Student: The target is the group 1 truncated hemoglobin GlbN from Mycobacterium tuberculosis.

Target sequence: MGLLSRLRKREPISIYDKIGGHEAIEVVVEDFYVRVLADDQLSAFFSGTNMSRLKGKQVEFFAAALGGPEPYTGAPMKQVHQGRGITMHHFSLVAGHLADALTAAGVPSETITEILGVIAPLAVDVTSGESTTAPV

Starting nanobody: QGQLVESGGGLVQPGGSLRLSCADAGDISRYPFTAWYRQAPGKERELVARIIGDAITDYADFVKGRFTISRDNAKSTLYLQMNSLKPEDTAMYYCARSRTPSAGAAYWGQGTRVTVSA

Here is the predicted structure of the unmutated complex.
């Protein structure tokens, strides 16, 4: 069932469709990783990483999470992130960079809050251990 | 701009509960980052809890499960449920909102006083 058919049947528009589909997600993911790699609290997690491949998997993941038609073909989030020492503080920084990238792409604040609500359950799978805010 | 108005503070005995509210006259849904801070006399302002969107929560270590942050975007309101209150929780409590995680970019309320004493 295509997008036009869903609209004629008054089905809810997915977040994916609201923000401009696959192309919009590619733009957001590119900008997101520019911001993340510039953040000294986060950049070390990506040392030695093939960023081109990572961005491709993140586009797949983000598209699927927001209700896009494409399947996510990567490993489960917990498996990919376990043992990396990612804290809730790091997760909150990542959420901030995502919010900034979505804002730069013209996504309304209400939709950004909705997207962060979709991403929030990943904190369980991504973080390793106690949620602690280190002094900054 | 807009204004943040805290309420729900007061005098309470140790072990008691209070619920703080922070009403945003604007639209709180435009600010992914909202938080409660506190400042005791002679001390620096410190983070108590933050919530990103309406679900990603982060608590200061001293909270130890006693407080719960939440927000209701439809009511444009941020909450802090405070249980098992201790004298060391005595402080002015401030809410803040921001488009970024940085407290330096945040707008702050004027605060509500919480006093925990016999």
């Amino acid at each position: 069932m295509g997008l036009l058919s869903r609209l004629r049947k008054r089905e809810p528009i997915s977040i994916y469709d609201k923000i401009g589909g696959h192309e919009a997600i590619e733009v957001v993911v590119e900008d997101f990783y520019v911001r993340v790699l510039a953040d000294d609290q986060l950049s070390a997690f990506f040392s030695g990483t093939n960023m081109s491949r990572l961005k491709g998997k993140q586009v797949e993941f983000f598209a699927a999470a927001l209700g896009g038609p494409e399947p996510y073909t990567g490993a489960p989030m917990k498996q990919v992130h376990q043992g990396r020492g990612i804290t809730m503080h790091h997760f909150s920084l990542v959420a901030g960079h995502l919010a900034d990238a979505l804002t730069a792409a013209g996504v309304p604040s209400e939709t950004i809050t909705e997207i962060l609500g979709v991403i929030a359950p990943l904190a369980v799978d991504v973080t390793s251990g106690e949620s602690t805010t280190a002094p900054v | 701009q807009g204004q943040l108005v805290e309420s729900g503070g007061g005098l309470v005995q140790p072990g008691g509960s209070l619920r703080l509210s922070c009403a945003d006259a604007g639209d709180i849904s435009r600010y992914p980052f909202t938080a409660w801070y506190r400042q005791a006399p002679g001390k620096e302002r410190e983070l108590v809890a933050r919530i990103i969107g309406d679900a990603i929560t982060d608590y200061a270590d001293f909270v130890k499960g006693r407080f719960t942050i939440s927000r209701d975007n439809a009511k444009s309101t941020l909450y802090l449920q405070m249980n098992s209150l201790k004298p060391e929780d005595t402080a002015m409590y401030y809410c803040a909102r921001s488009r970024t995680p940085s407290a330096g970019a945040a707008y702050w309320g004027q605060g509500t006083r919480v006093t925990v004493s016999a």

Tutor: All structures and binding effects here come from computed models of the complex, not from measurements.

Student: Numbering sequentially along each chain, what does F33Y do in the binder's CDR1?

Tutor: Predicted affinity decreases, so the starting design remains the reference, our running best. Tyrosine adds a hydroxyl to the ring, but neither version docks reliably, so contacts cannot explain the loss.

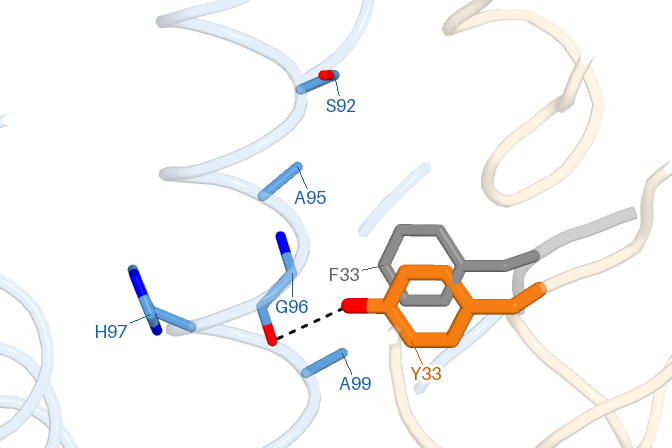
F33Y near target S92, G96 and A99, with the old side chain gray, the new one orange and target residues blue. Here and below, any dashes link polar atoms that lie close in one sampled model; only those that persist from model to model count as bonds in the text.

Student: What about R99L in CDR3?

Tutor: Predicted affinity is essentially unchanged, and the reference stays. Trading a positive charge for a hydrophobic side chain leaves the binder's placement uncertain.

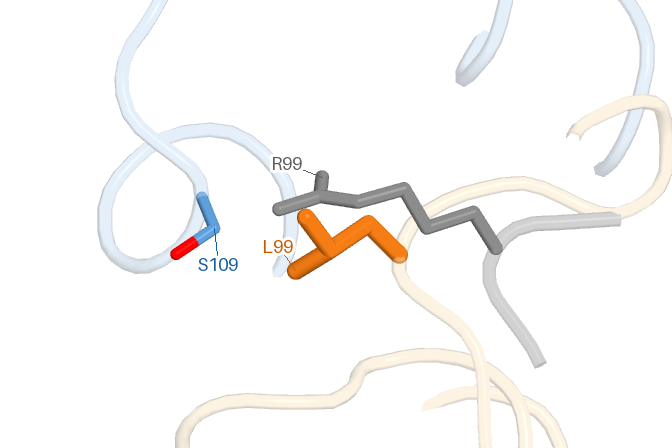
R99L with target S109.

Student: And R30S in CDR1?

Tutor: This swap is predicted to boost binding and gives a new reference. The binder now has a credible pose, with its S30 just grazing target S109 and E110. Serine makes so little contact that the benefit probably comes from removing the long, charged arginine.

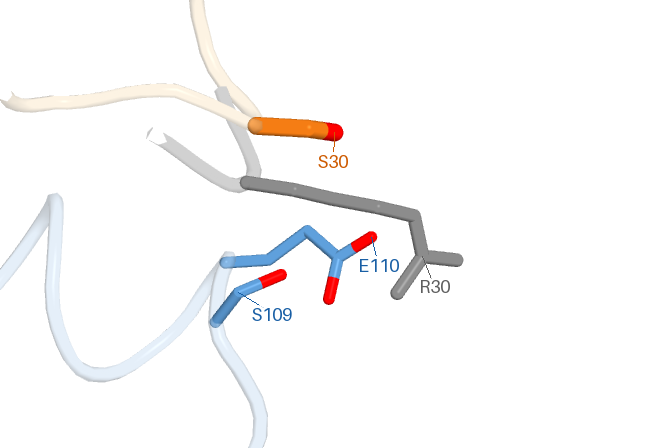
R30S with target S109 and E110.

Student: With S30 in place, how does S102K in CDR3 fare?

Tutor: It is predicted to diminish binding and is dropped. Binder S102 hydrogen-bonds to target D100, whereas with lysine the pose becomes unreliable. A positive charge looks attractive beside aspartate, but lysine may be too long and flexible to replace that close bond.

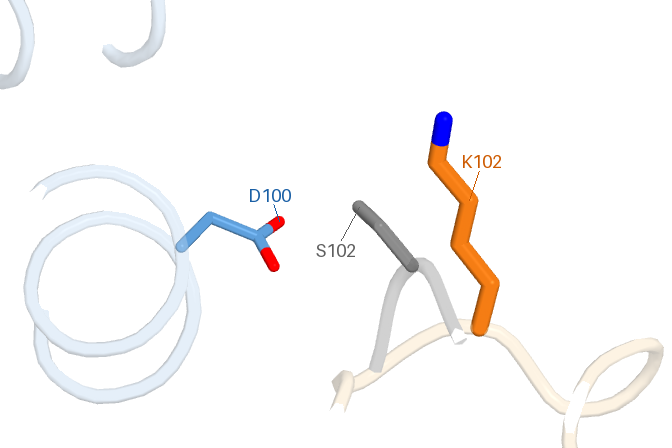
S102K with target D100.

Student: What happens with T34M in CDR1?

Tutor: Predicted affinity decreases sharply, so threonine stays. Binder T34 has no consistent contact with the target, yet methionine leaves no dependable pose. The longer side chain may disturb the nanobody's own packing beneath its loops.

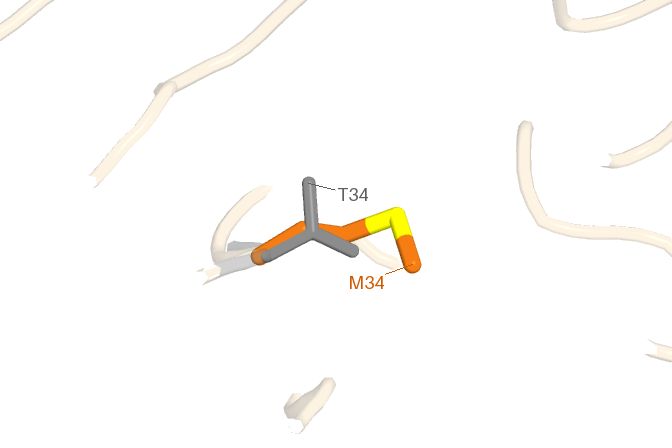
T34M, with the old binder overlaid on the new pose and no target residue close enough to draw.

Student: And Y59N in CDR2?

Tutor: This is predicted to diminish binding greatly, and the reference holds. Binder Y59 also makes no lasting target contact, but docking becomes uncertain with asparagine. Perhaps the aromatic ring supports CDR2 in a way a small amide cannot.

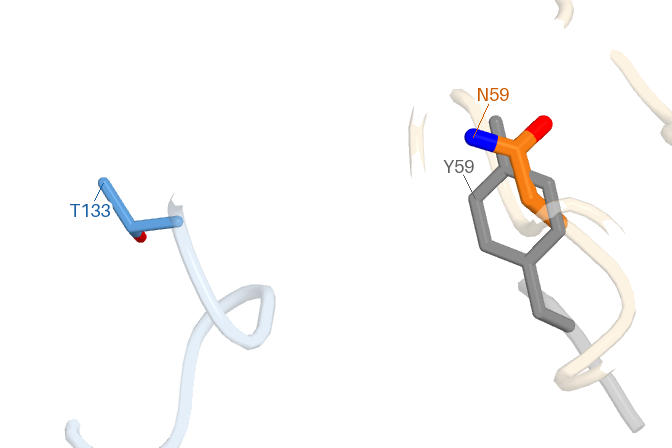
Y59N with target T133.

Student: What does the round with A106P in CDR3 show?

Tutor: Predicted affinity stays about level, so alanine is retained. Neither residue steadily engages the target. Elsewhere, binder P32, I56 and P101 gain contact with target T113, M88 and A99, respectively, while hydrogen bonds from binder R50 to target S92 and binder T100 to target D100 disappear. These changes may cancel out.

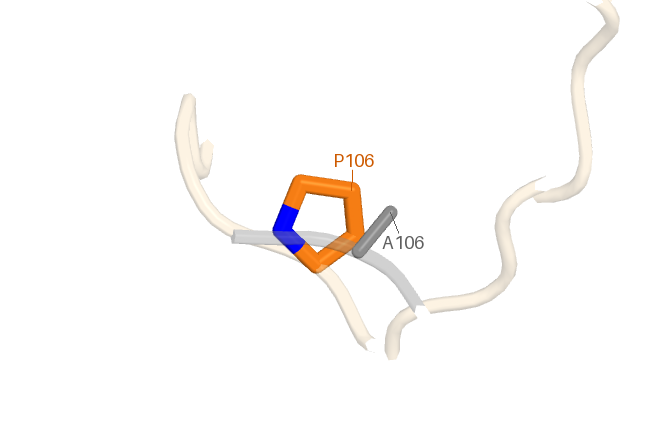
A106P, with no target residue close enough to draw.

Student: How about A55W in CDR2?

Tutor: Predicted affinity decreases, and the swap is discarded. Binder A55 only brushes target A120 and P135, while tryptophan lies against target L116, G117 and A120. The pose shifts: binder R50 gains packing with target S92, but the backbone of binder S29 loses its hydrogen bond to target T113. Accommodating the large ring may cost more than its hydrophobic contact returns.

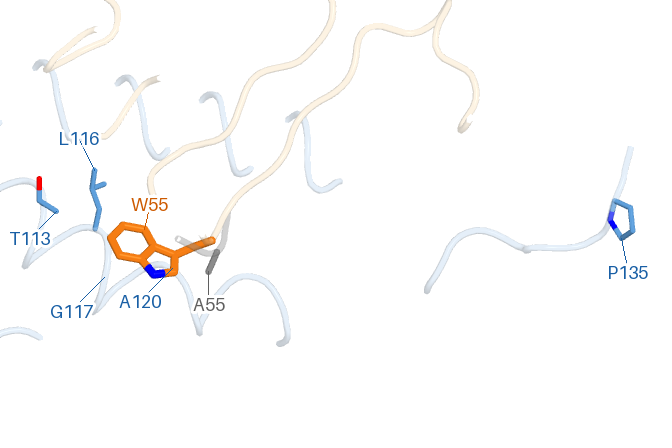
A55W with target L116, G117, A120 and P135.

Student: What does I56Y do next door?

Tutor: It is predicted to diminish binding substantially, so the reference stands. Binder I56 nestles against target F91, S92 and A120, and with tyrosine no convincing pose emerges. This largely nonpolar patch may suit a compact aliphatic group better than a bulky ring with a polar tip.

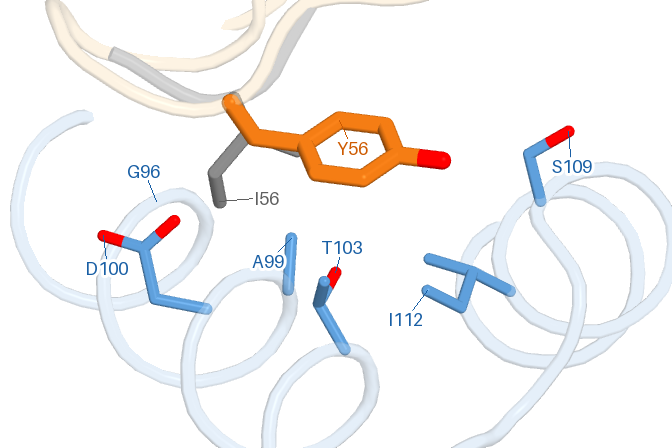
I56Y, with the old binder overlaid on the new pose, beside target G96, A99, D100 and I112.

Student: And I56M at the same position?

Tutor: Predicted affinity again decreases steeply, and isoleucine stays. Methionine is hydrophobic too, yet the fit against target F91, S92 and A120 gives way to uncertain docking. Both swaps suggest that isoleucine's compact, branched shape matters.

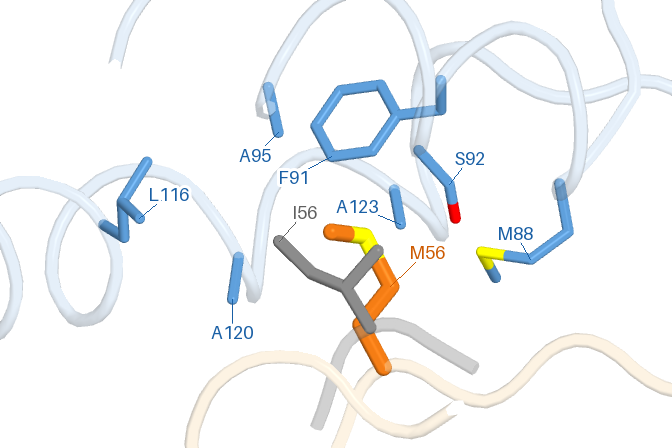
I56M with target F91, S92, L116 and A120.

Student: What comes of T100L in CDR3?

Tutor: A large decrease in predicted affinity, so it is not kept. Binder T100 rests against target A99 and T103 and hydrogen-bonds to target D100. With leucine, the binder has no reliable placement. Losing the hydroxyl and adding nonpolar bulk beside a carboxylate could both contribute.

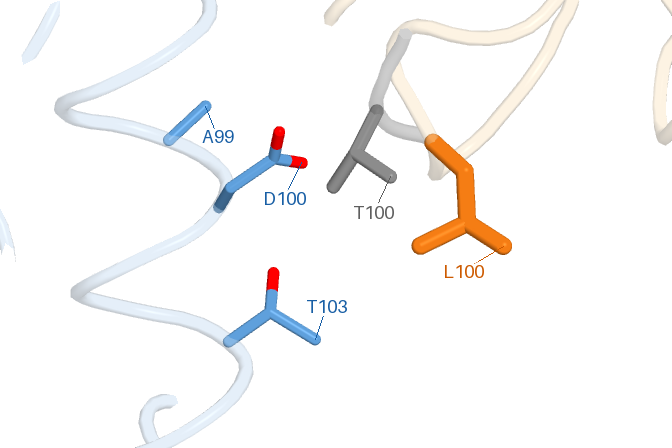
T100L with target A99, D100 and T103.

Student: How does S102H compare with the reference?

Tutor: Predicted affinity is about the same, and serine stays. Histidine preserves the hydrogen bond to target D100, which may be why it is tolerated where lysine is not. Binder P32 gains contact with target S109, but binder S29, R50 and T100 lose hydrogen bonds to target T113, S92 and D100, respectively.

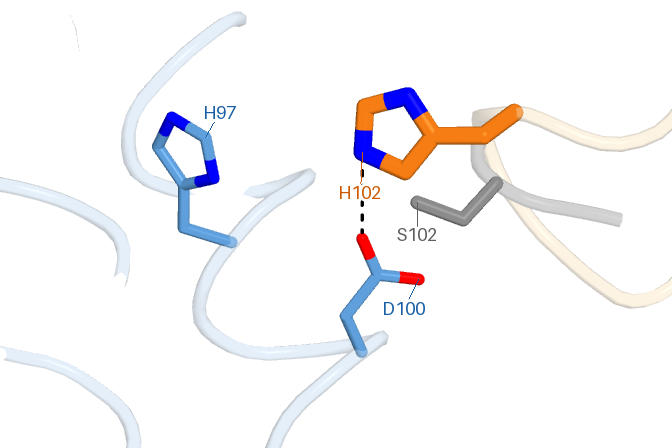
S102H with target H97 and D100.

Student: What about P32N in CDR1?

Tutor: Predicted affinity increases, and this swap joins R30S in the reference. Proline contacts target L116; asparagine keeps that contact, reaches target I112 and hydrogen-bonds to target T113. As the pose shifts, binder P101 meets target A99, binder F33 leaves target G96 and A99, and binder S29 loses its backbone bond to target T113. A polar residue with a freer backbone may fit better along this helix, which mixes polar and nonpolar side chains.

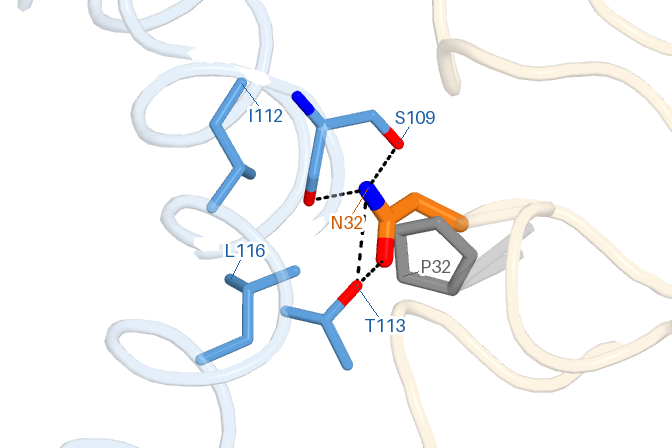
P32N with target I112, T113 and L116.

Student: And P101S in CDR3?

Tutor: It is predicted to boost binding greatly and is carried into the reference. Proline sits against target G96 and A99, whereas serine hydrogen-bonds to target D100 through both backbone and side chain. Proline has neither a backbone NH nor a hydroxyl to offer a carboxylate, which plausibly explains the gain.

The pose moves too. Binder S102 gives up its bonds to target D100, binder N32 switches its hydrogen bond from target T113 to T103, and binder F33 returns to target G96 and A99.

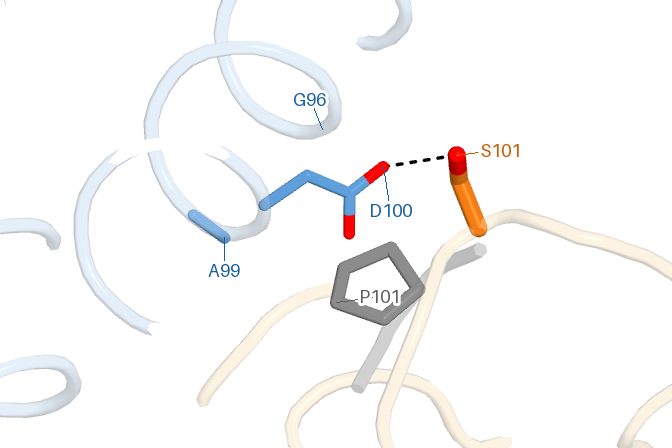
P101S with target G96, A99 and D100.

Student: What does N32S do on that background?

Tutor: Predicted affinity hardly moves, so asparagine stays. Binder N32 fits against target A99 and I112 and hydrogen-bonds to target T103, while serine only skims A99 and I112. Binder F33 also loses contact with target D100, and binder R50 loses a hydrogen bond to target S92. The lost contacts do not explain the level result, which suggests the bond to T103 is dispensable.

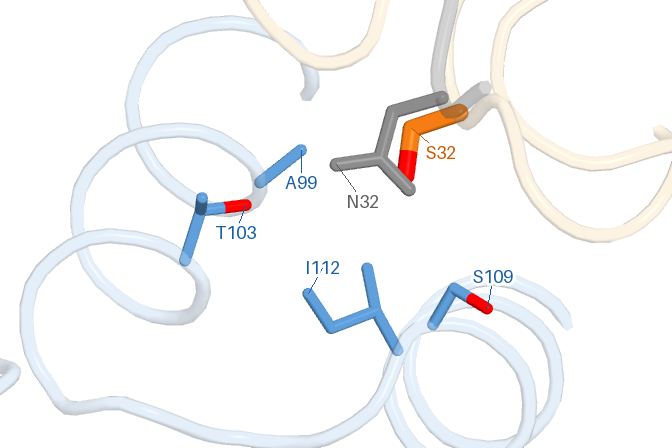
N32S with target A99, T103 and I112.

Student: And the round with N32P?

Tutor: Restoring proline is predicted to diminish binding, so the reference is unchanged. Proline keeps contact with target I112 but loses A99 and the bond to T103. Binder S30 gains a backbone bond to target S109 and binder I52 meets target L116, while binder F33 loses target D100. Since serine is tolerated, proline's rigidity or missing backbone NH is a likelier cause than the lost side-chain bond.

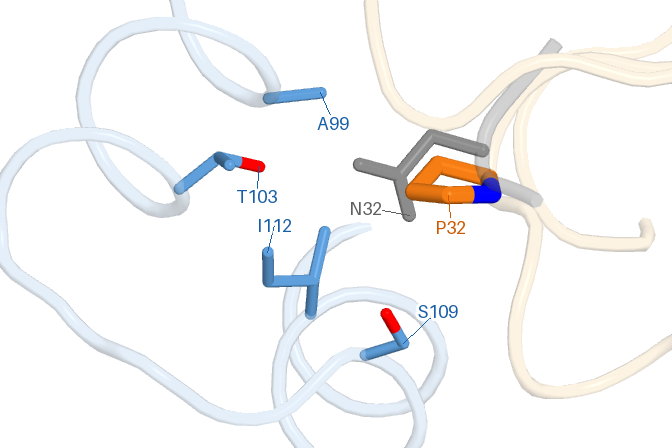
N32P with target A99, T103, S109 and I112.

Student: Which design comes out best overall?

Tutor: The one carrying R30S, P32N and P101S. Its predicted affinity is far above that of the start, and its interface is modelled with confidence.

Final sequence: QGQLVESGGGLVQPGGSLRLSCADAGDISSYNFTAWYRQAPGKERELVARIIGDAITDYADFVKGRFTISRDNAKSTLYLQMNSLKPEDTAMYYCARSRTSSAGAAYWGQGTRVTVSA

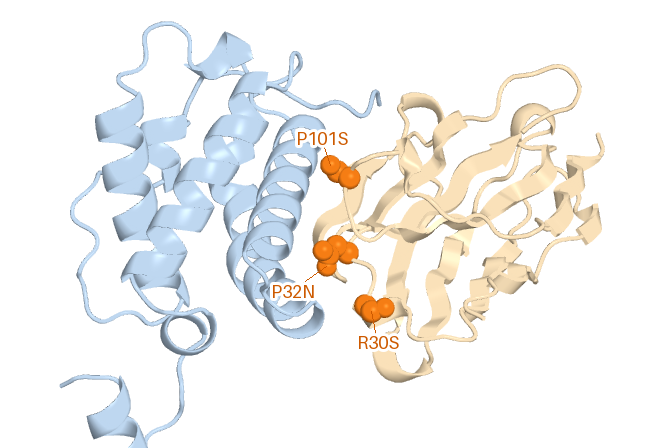
The whole final complex, with the target pale blue, the binder pale orange and the side chains changed by R30S, P32N and P101S as orange spheres.

Student: So what does this target want from a binder?

Tutor: The predictions favor snug nonpolar contact with its helices, flanked by hydrogen bonds. In CDR2, a branched hydrophobe suits position 56, where isoleucine covers target F91, S92, A95, L116 and A120, with binder I52 alongside on S92 and A95. Polar groups border this patch: binder R50 hydrogen-bonds to target S92, and binder D58 to target H89 and S92.

In CDR1, the ring of binder F33 lies over target G96, A99 and D100, and the backbone of binder S29 bonds to target S109. The models prefer serine to arginine at binder position 30, and a small polar residue at 32. In CDR3, they favor serine at 101, engaging target D100 through backbone and hydroxyl.

They disfavor proline at binder positions 32 and 101, tyrosine at 33, tryptophan at 55, tyrosine or methionine at 56, leucine at 100 and lysine at 102. They also favor keeping binder T34 and Y59, which may support the binding loops without steadily touching the target.